# Fitting a nanobody to a Bacteroides head-tail connector protein

How does a protein grip a helical surface where acidic side chains alternate with small, flat residues? Carboxylates are costly to bury without hydrogen-bond partners, while alanine and glycine leave shallow patches that need close packing. That is the problem posed by our target, a head-tail connector protein from Bacteroides thetaiotaomicron.

Target sequence: MKQYITLEEAKMQIPGFVDYGEQDEYITGCILDAQAALETRLQSPLSEYEDEQGCIPRDLRRSILITISDFYDNRSDIVFSKPYSIGRAAALSAPFIKFRGAEEDGTT

Starting nanobody: QVQLVESGGGLVQPGGRLRLSCAASGFTFEYYIMQWYRQSPGTERELVAAIGGFSGFTDYGDSVKGRFTISRDNAKTTVYLEMNSLKPEDTATYYCSARGSGVEYWGRGTQVTVSS

Nothing here has been measured: every structure and every effect on binding is a model's prediction. Numbering runs sequentially along each chain, without an antibody scheme. Each design is built on and compared with the best so far, the working design, and its replacements carry forward only if it takes over that role.

## S55G

The binder's Ser55, in CDR2, hydrogen-bonds to target Asp33 through both backbone and side chain, and packs against Asp33 and Phe71. Would S55G leave the nanobody binding any differently? Yes, far more weakly, the model predicts.

No reliable pose emerges. Glycine removes the hydroxyl and loosens the backbone, so the loop probably loses its hold on the carboxylate.

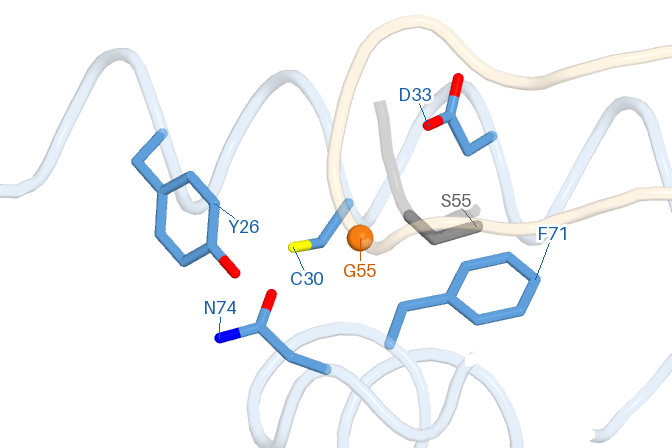
S55G near target Asp33 and Phe71, with the old side chain gray, the new one orange and target residues blue. The close-ups each come from a single predicted structure, whose polar contacts are dashed; only those that persist from model to model count as bonds in the text.

## F54L

Next door, the binder's Phe54 lies against target Glu25, Tyr26 and Gly29, its backbone bonded to Asp33. Is predicted binding better after F54L, or not? Better, yes, and this becomes the working design.

Leu54 keeps Glu25, Gly29 and the backbone bond, giving up Tyr26, while the binder's Ser55 gains contact with target Cys30. A less bulky side chain may let the loop settle closer to the helix.

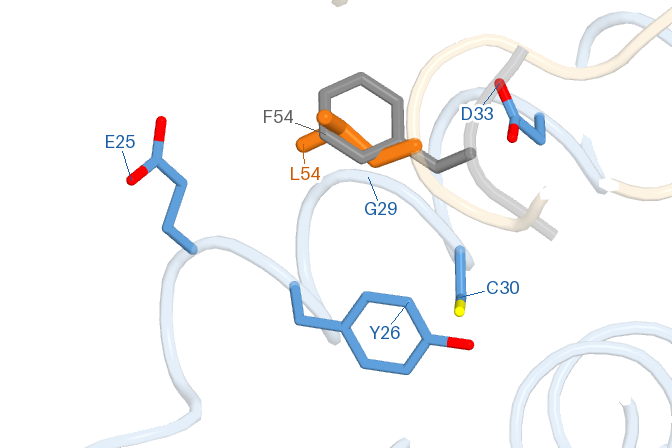
F54L beside target Glu25, Tyr26, Gly29 and Asp33.

## G53D

The backbone of the binder's Gly53, also in CDR2, bonds to target Asp33. Would G53D be a gain or a loss? A large predicted loss.

The model cannot place this nanobody with confidence. Aspartate likely crowds a tight approach and sets one negative charge against another.

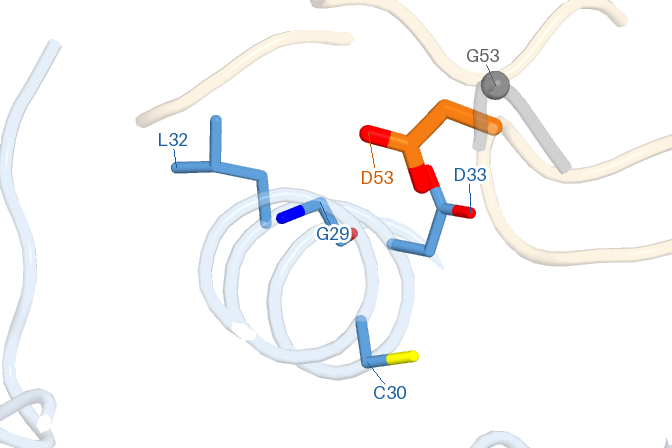
G53D laid onto the earlier pose, near target Gly29, Leu32 and Asp33.

## R99N

In CDR3, the binder's Arg99 rests on target Ala36 and Glu39 and hydrogen-bonds to Thr40. How does R99N change binding? It erodes predicted binding severely.

No dependable complex results. Asparagine is polar, but perhaps too small to cover Ala36 while reaching a hydrogen-bond partner.

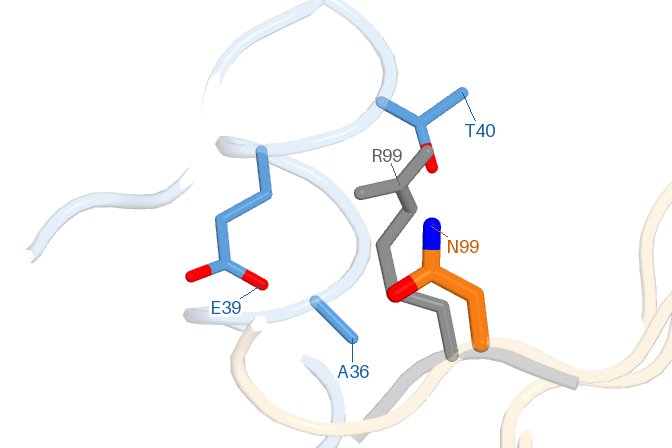
R99N beside target Ala36, Glu39 and Thr40.

## S55Y

The binder's Ser55 now nestles among target Cys30, Asp33 and Phe71, still bonded to Asp33. How does binding shift, if at all, with S55Y? The prediction shifts sharply downward.

The pose becomes uncertain. Tyrosine keeps a hydroxyl, but carries it beyond a ring that probably cannot fit in serine's niche.

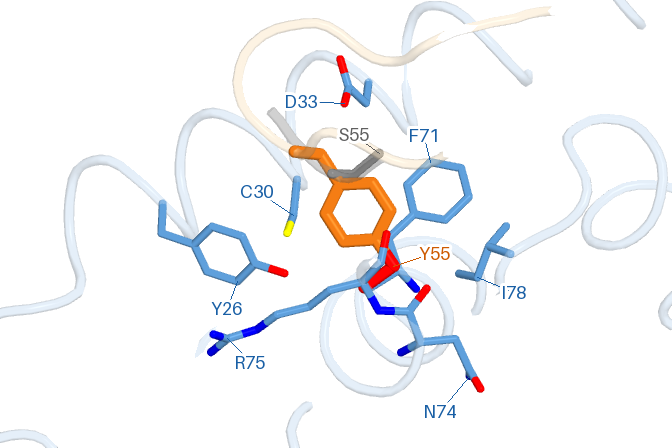
S55Y among target Cys30, Asp33, Phe71 and Asn74.

## L54A

The binder's Leu54 touches target Glu25 and Gly29 and bonds through its backbone to Asp33. Would L54A make any difference? Essentially none to predicted binding, so leucine stays.

Ala54 retains Gly29 and the backbone bond, though the Glu25 contact goes and the binder's Ser55 stops packing on target Cys30 and Asp33. The backbone apparently matters more here than side-chain bulk.

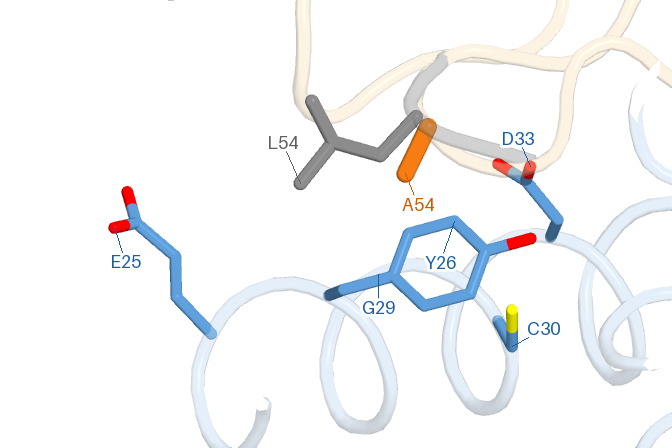
L54A beside target Glu25, Gly29 and Asp33.

## I33K + T58Y

The binder's Ile33, in CDR1, packs on target Asp33 and Ala36, while its Thr58, in CDR2, has no steady contact. Is binding better after I33K + T58Y? No, it is predicted to be far worse.

There is no trustworthy pose. Lysine may suit an acidic neighborhood yet cover alanine poorly, or Tyr58 may disturb CDR2; the two cannot be separated.

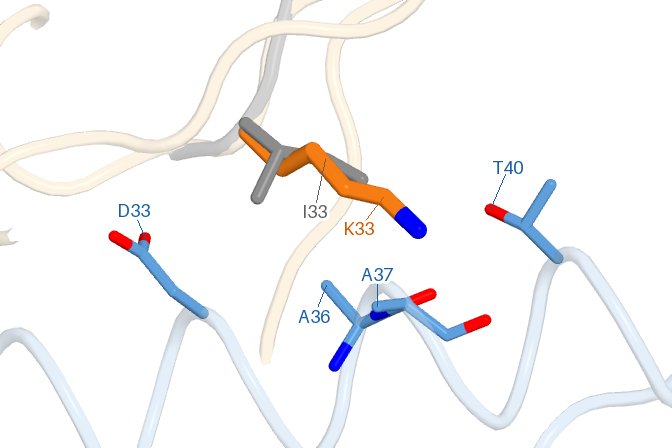
I33K laid onto the earlier pose, near target Asp33, Ala36 and Ala37.

## R99Y + S101G

The binder's Arg99 spans target Ala36, Glu39 and Thr40. Its CDR3 neighbor Ser101 bonds to the target's Lys2 backbone and Gln35. Would R99Y + S101G be a gain or a loss? A loss, by the model's reckoning.

Tyr99 keeps the packing but bonds to Glu39 instead of Thr40. Gly101 only grazes target Met1 and Glu39, and the binder's Gly102 loses its backbone bond to Glu39. The thinner hydrogen-bond network may be responsible, through either replacement or both.

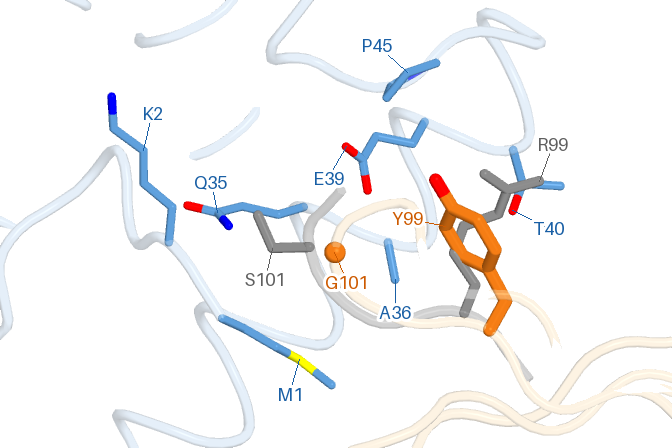
R99Y + S101G near target Lys2, Gln35, Ala36, Glu39 and Thr40.

## Q35L + R99H

The binder's Gln35, in CDR1, and Arg99 both hydrogen-bond to target Thr40, and Arg99 also covers Ala36 and Glu39. What does Q35L + R99H do? It leaves predicted binding about as is, and the working design stands.

Leu35 merely brushes Thr40, while His99 packs on Ala36 and Glu39 and bonds to Glu39. The Thr40 bonds seem dispensable in this combination, perhaps because histidine supplies both packing and a polar link.

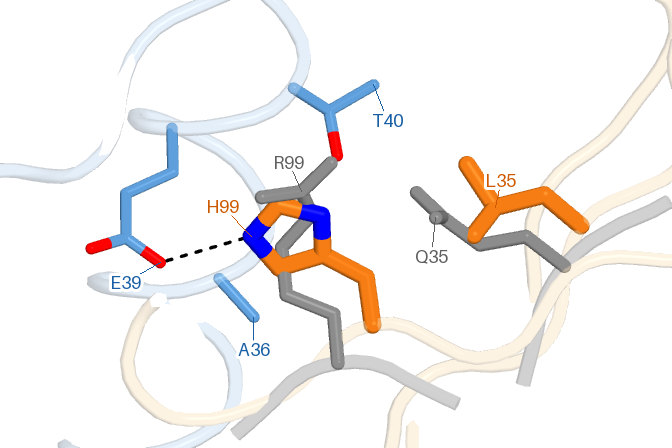
Q35L + R99H beside target Ala36, Glu39 and Thr40.

## S55H

Return to the binder's Ser55, bonded to target Asp33 and flanked by Cys30 and Phe71. Which way, if any, does S55H move binding? Steeply downward, in the prediction.

No convincing pose is found. Histidine can donate a hydrogen bond, but like tyrosine it is probably too large here.

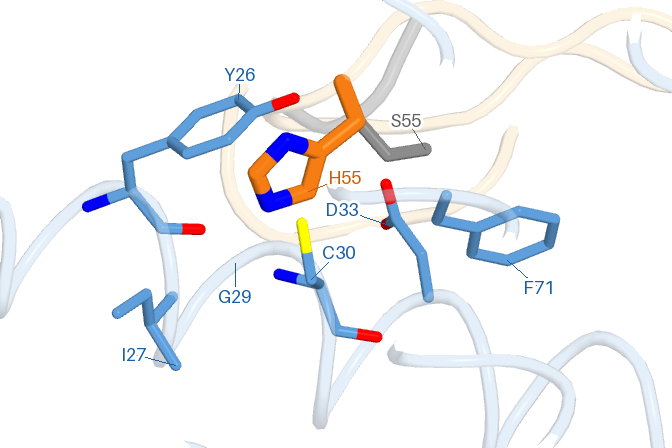
S55H laid onto the earlier pose, near target Cys30, Asp33 and Phe71.

## T58A + R99F

The binder's Thr58 makes no lasting contact, whereas Arg99 meets target Ala36, Glu39 and Thr40. Would T58A + R99F leave it binding any differently? Yes, much more weakly, as modelled.

The placement is unreliable. Unlike arginine, histidine or tyrosine, phenylalanine offers no side-chain hydrogen bond, a plausible cause, though Ala58 may contribute.

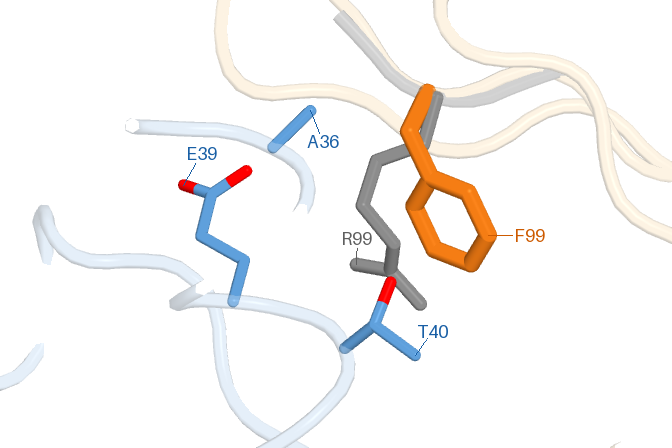
R99F laid onto the earlier pose, near target Ala36, Glu39 and Thr40.

## G102H

The binder's Gly102, in CDR3, makes a backbone bond to target Glu39. Is binding better after G102H, or not? Not better; the prediction is far worse.

The model settles on no firm pose. The loop may need glycine's flexibility, or lack room for a ring.

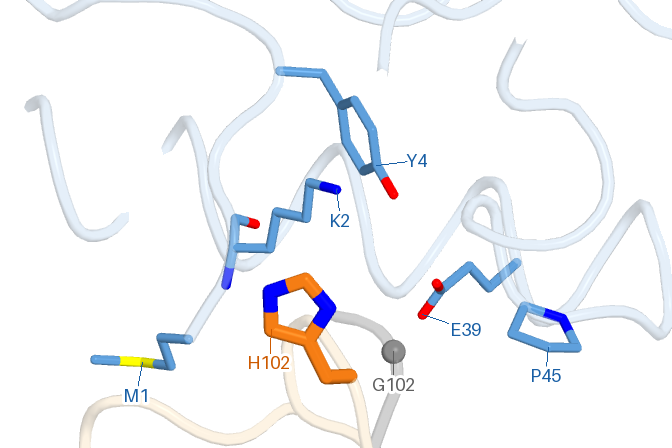
G102H laid onto the earlier pose, near target Lys2, Glu39 and Pro45.

## Y31R

The binder's Tyr31, in CDR1, packs on target Met1 and Leu32. Would Y31R be a gain or a loss? Neither one, the model suggests, so tyrosine remains.

Arg31 keeps Leu32 and lets go of Met1. Its long carbon chain can evidently stand in for some of the ring's packing.

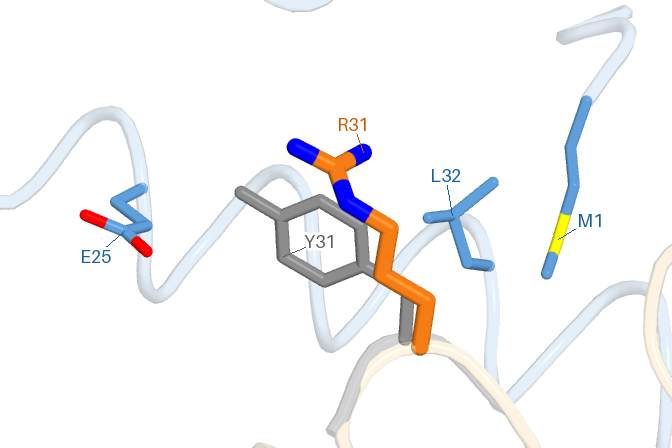
Y31R near target Met1, Glu25 and Leu32.

## I33Y + E104L

The binder's Ile33 sits on target Asp33 and Ala36, and its Glu104, in CDR3, has no steady partner. How does I33Y + E104L change binding? It boosts predicted binding, and both replacements enter the working design.

Tyr33 covers target Ala36 and Ala37, and Leu104 reaches target Thr108. Elsewhere, binder Tyr31 bonds to target Glu25, Leu54 meets Tyr26, and the Ser55 backbone bonds to Asn74. Binder Ser55 stops packing on Cys30, and Phe57 on Asp33. A broad ring over two alanines could help, as could removing a negative charge facing an acidic target, but neither replacement is tested alone.

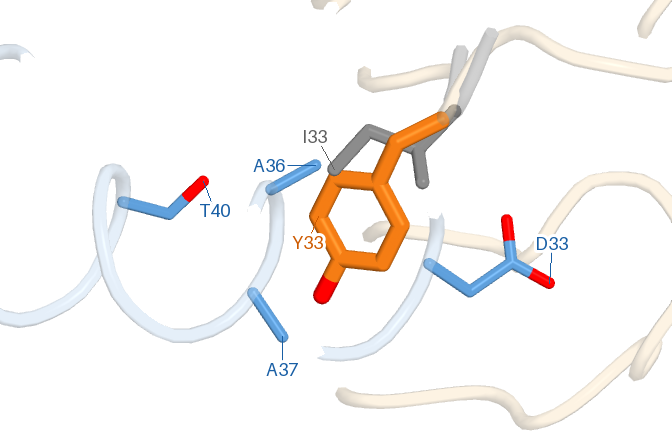
I33Y beside target Asp33, Ala36, Ala37 and Thr40.

## G53D + G100D

The binder's Gly53 bonds to target Asp33, and Gly100, in CDR3, lightly touches Met1. How does binding shift, if at all, with G53D + G100D? It shifts far downward in the model.

No credible pose appears. G53D did this alone in an earlier design, so we learn little about Asp100.

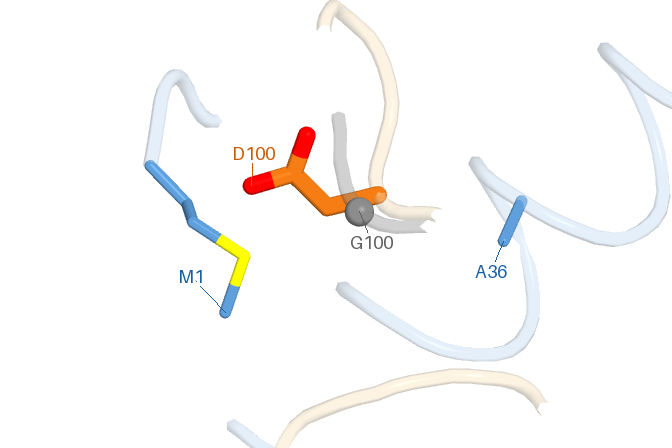
G100D laid onto the earlier pose, near target Met1 and Ala36.

## Y33R + S55A

The binder's Tyr33 covers target Ala36 and Ala37, while Ser55 bonds to Asp33 and Asn74 and packs on Phe71. Would Y33R + S55A alter binding? Yes, it is expected to be far weaker.

The pose is again in doubt. Alanine lacks serine's hydroxyl, and arginine trades an aromatic face for a charge; either could be enough.

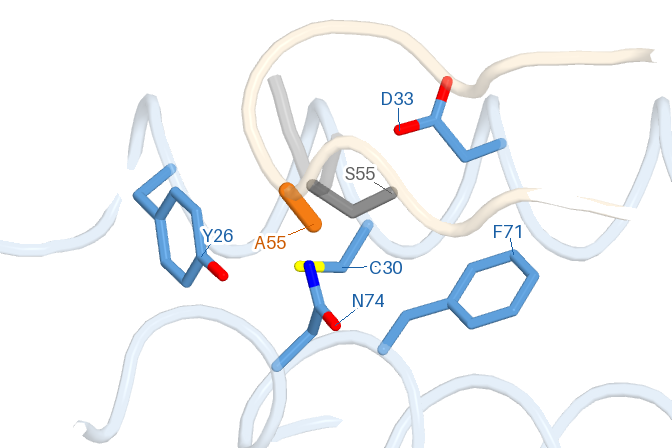
S55A laid onto the earlier pose, near target Asp33, Phe71 and Asn74.

## Y33F + G102K

The binder's Tyr33 lies on target Ala36 and Ala37, and Gly102 now just skims Glu39 and Pro45. Is binding better after Y33F + G102K? No, it is predicted to be worse.

The pose shifts. Phe33 keeps both alanines and adds target Asp33, while Lys102 grazes target Pro45, Ser47 and Glu104. Binder Arg99 gains a salt bridge to target Glu103, and binder Val103 meets target Glu104 and Asp105, but binder Ser55 and Phe57 lose target Asn74. Given G102H, lysine is the likelier cause, although the missing tyrosine hydroxyl may matter too.

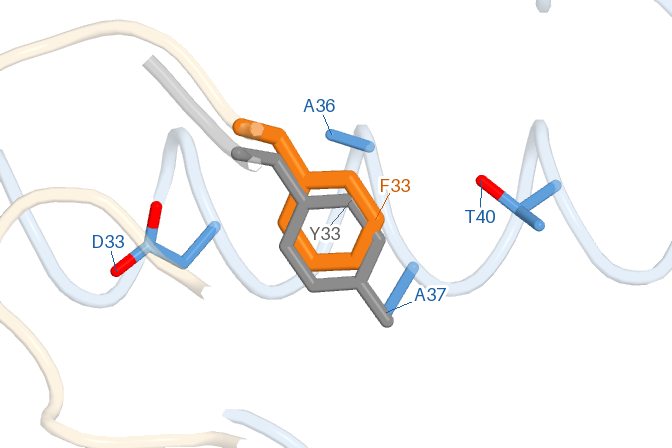
Y33F beside target Asp33, Ala36, Ala37 and Thr40.

## S101G

The binder's Ser101 now simply packs on target Met1. Would S101G be a gain or a loss? Neither, as computed, and serine stays.

Gly101 hardly touches Met1, so that contact seems to contribute little. This points toward Tyr99 in the earlier R99Y + S101G loss, but only tentatively, since Ser101 then had hydrogen bonds to lose.

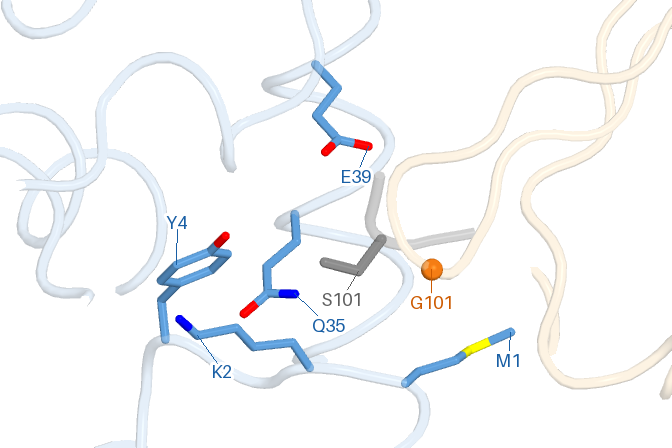
S101G near target Met1, Lys2, Gln35 and Glu39.

## What does this target want?

The best design combines I33Y + F54L + E104L. It is predicted to bind far better than the starting nanobody, with a confidently modelled interface.

Final sequence: QVQLVESGGGLVQPGGRLRLSCAASGFTFEYYYMQWYRQSPGTERELVAAIGGLSGFTDYGDSVKGRFTISRDNAKTTVYLEMNSLKPEDTATYYCSARGSGVLYWGRGTQVTVSS

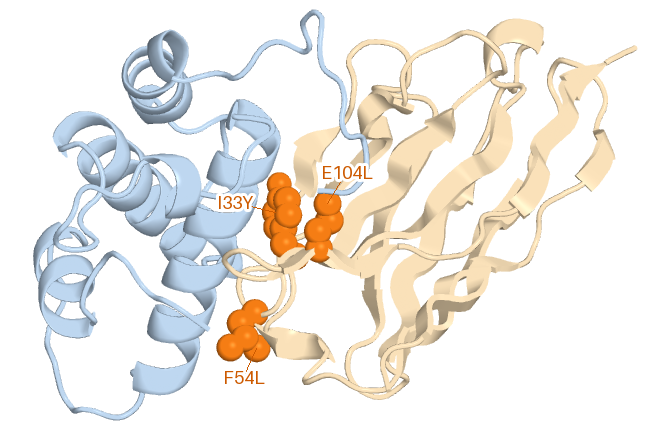
The final complex, with the target pale blue, the binder pale orange and side chains that differ from the start as orange spheres.

Above all, the predictions favor a compact CDR2 around target Asp33: glycine at binder position 53, leucine or alanine rather than phenylalanine at 54, and serine at 55, where both smaller and bulkier residues fare badly. Binder Phe57, never varied, extends this patch to target Phe71, Asn74 and Ile86.

Along the helix, they favor tyrosine at binder position 33, over target Ala36 and Ala37, together with leucine at 104. Position 99 appears to need both packing and a hydrogen bond near target Glu39 and Thr40, supplied by arginine, or by histidine when paired with Leu35. Binder positions 31 and 101 tolerate the single replacements tried.

The predictions argue against aspartate at binder position 53, asparagine at 99 and a large side chain in place of Gly102. Less certainly, because the evidence comes from paired replacements, they also discourage positive charge at 33 and phenylalanine or tyrosine at 99.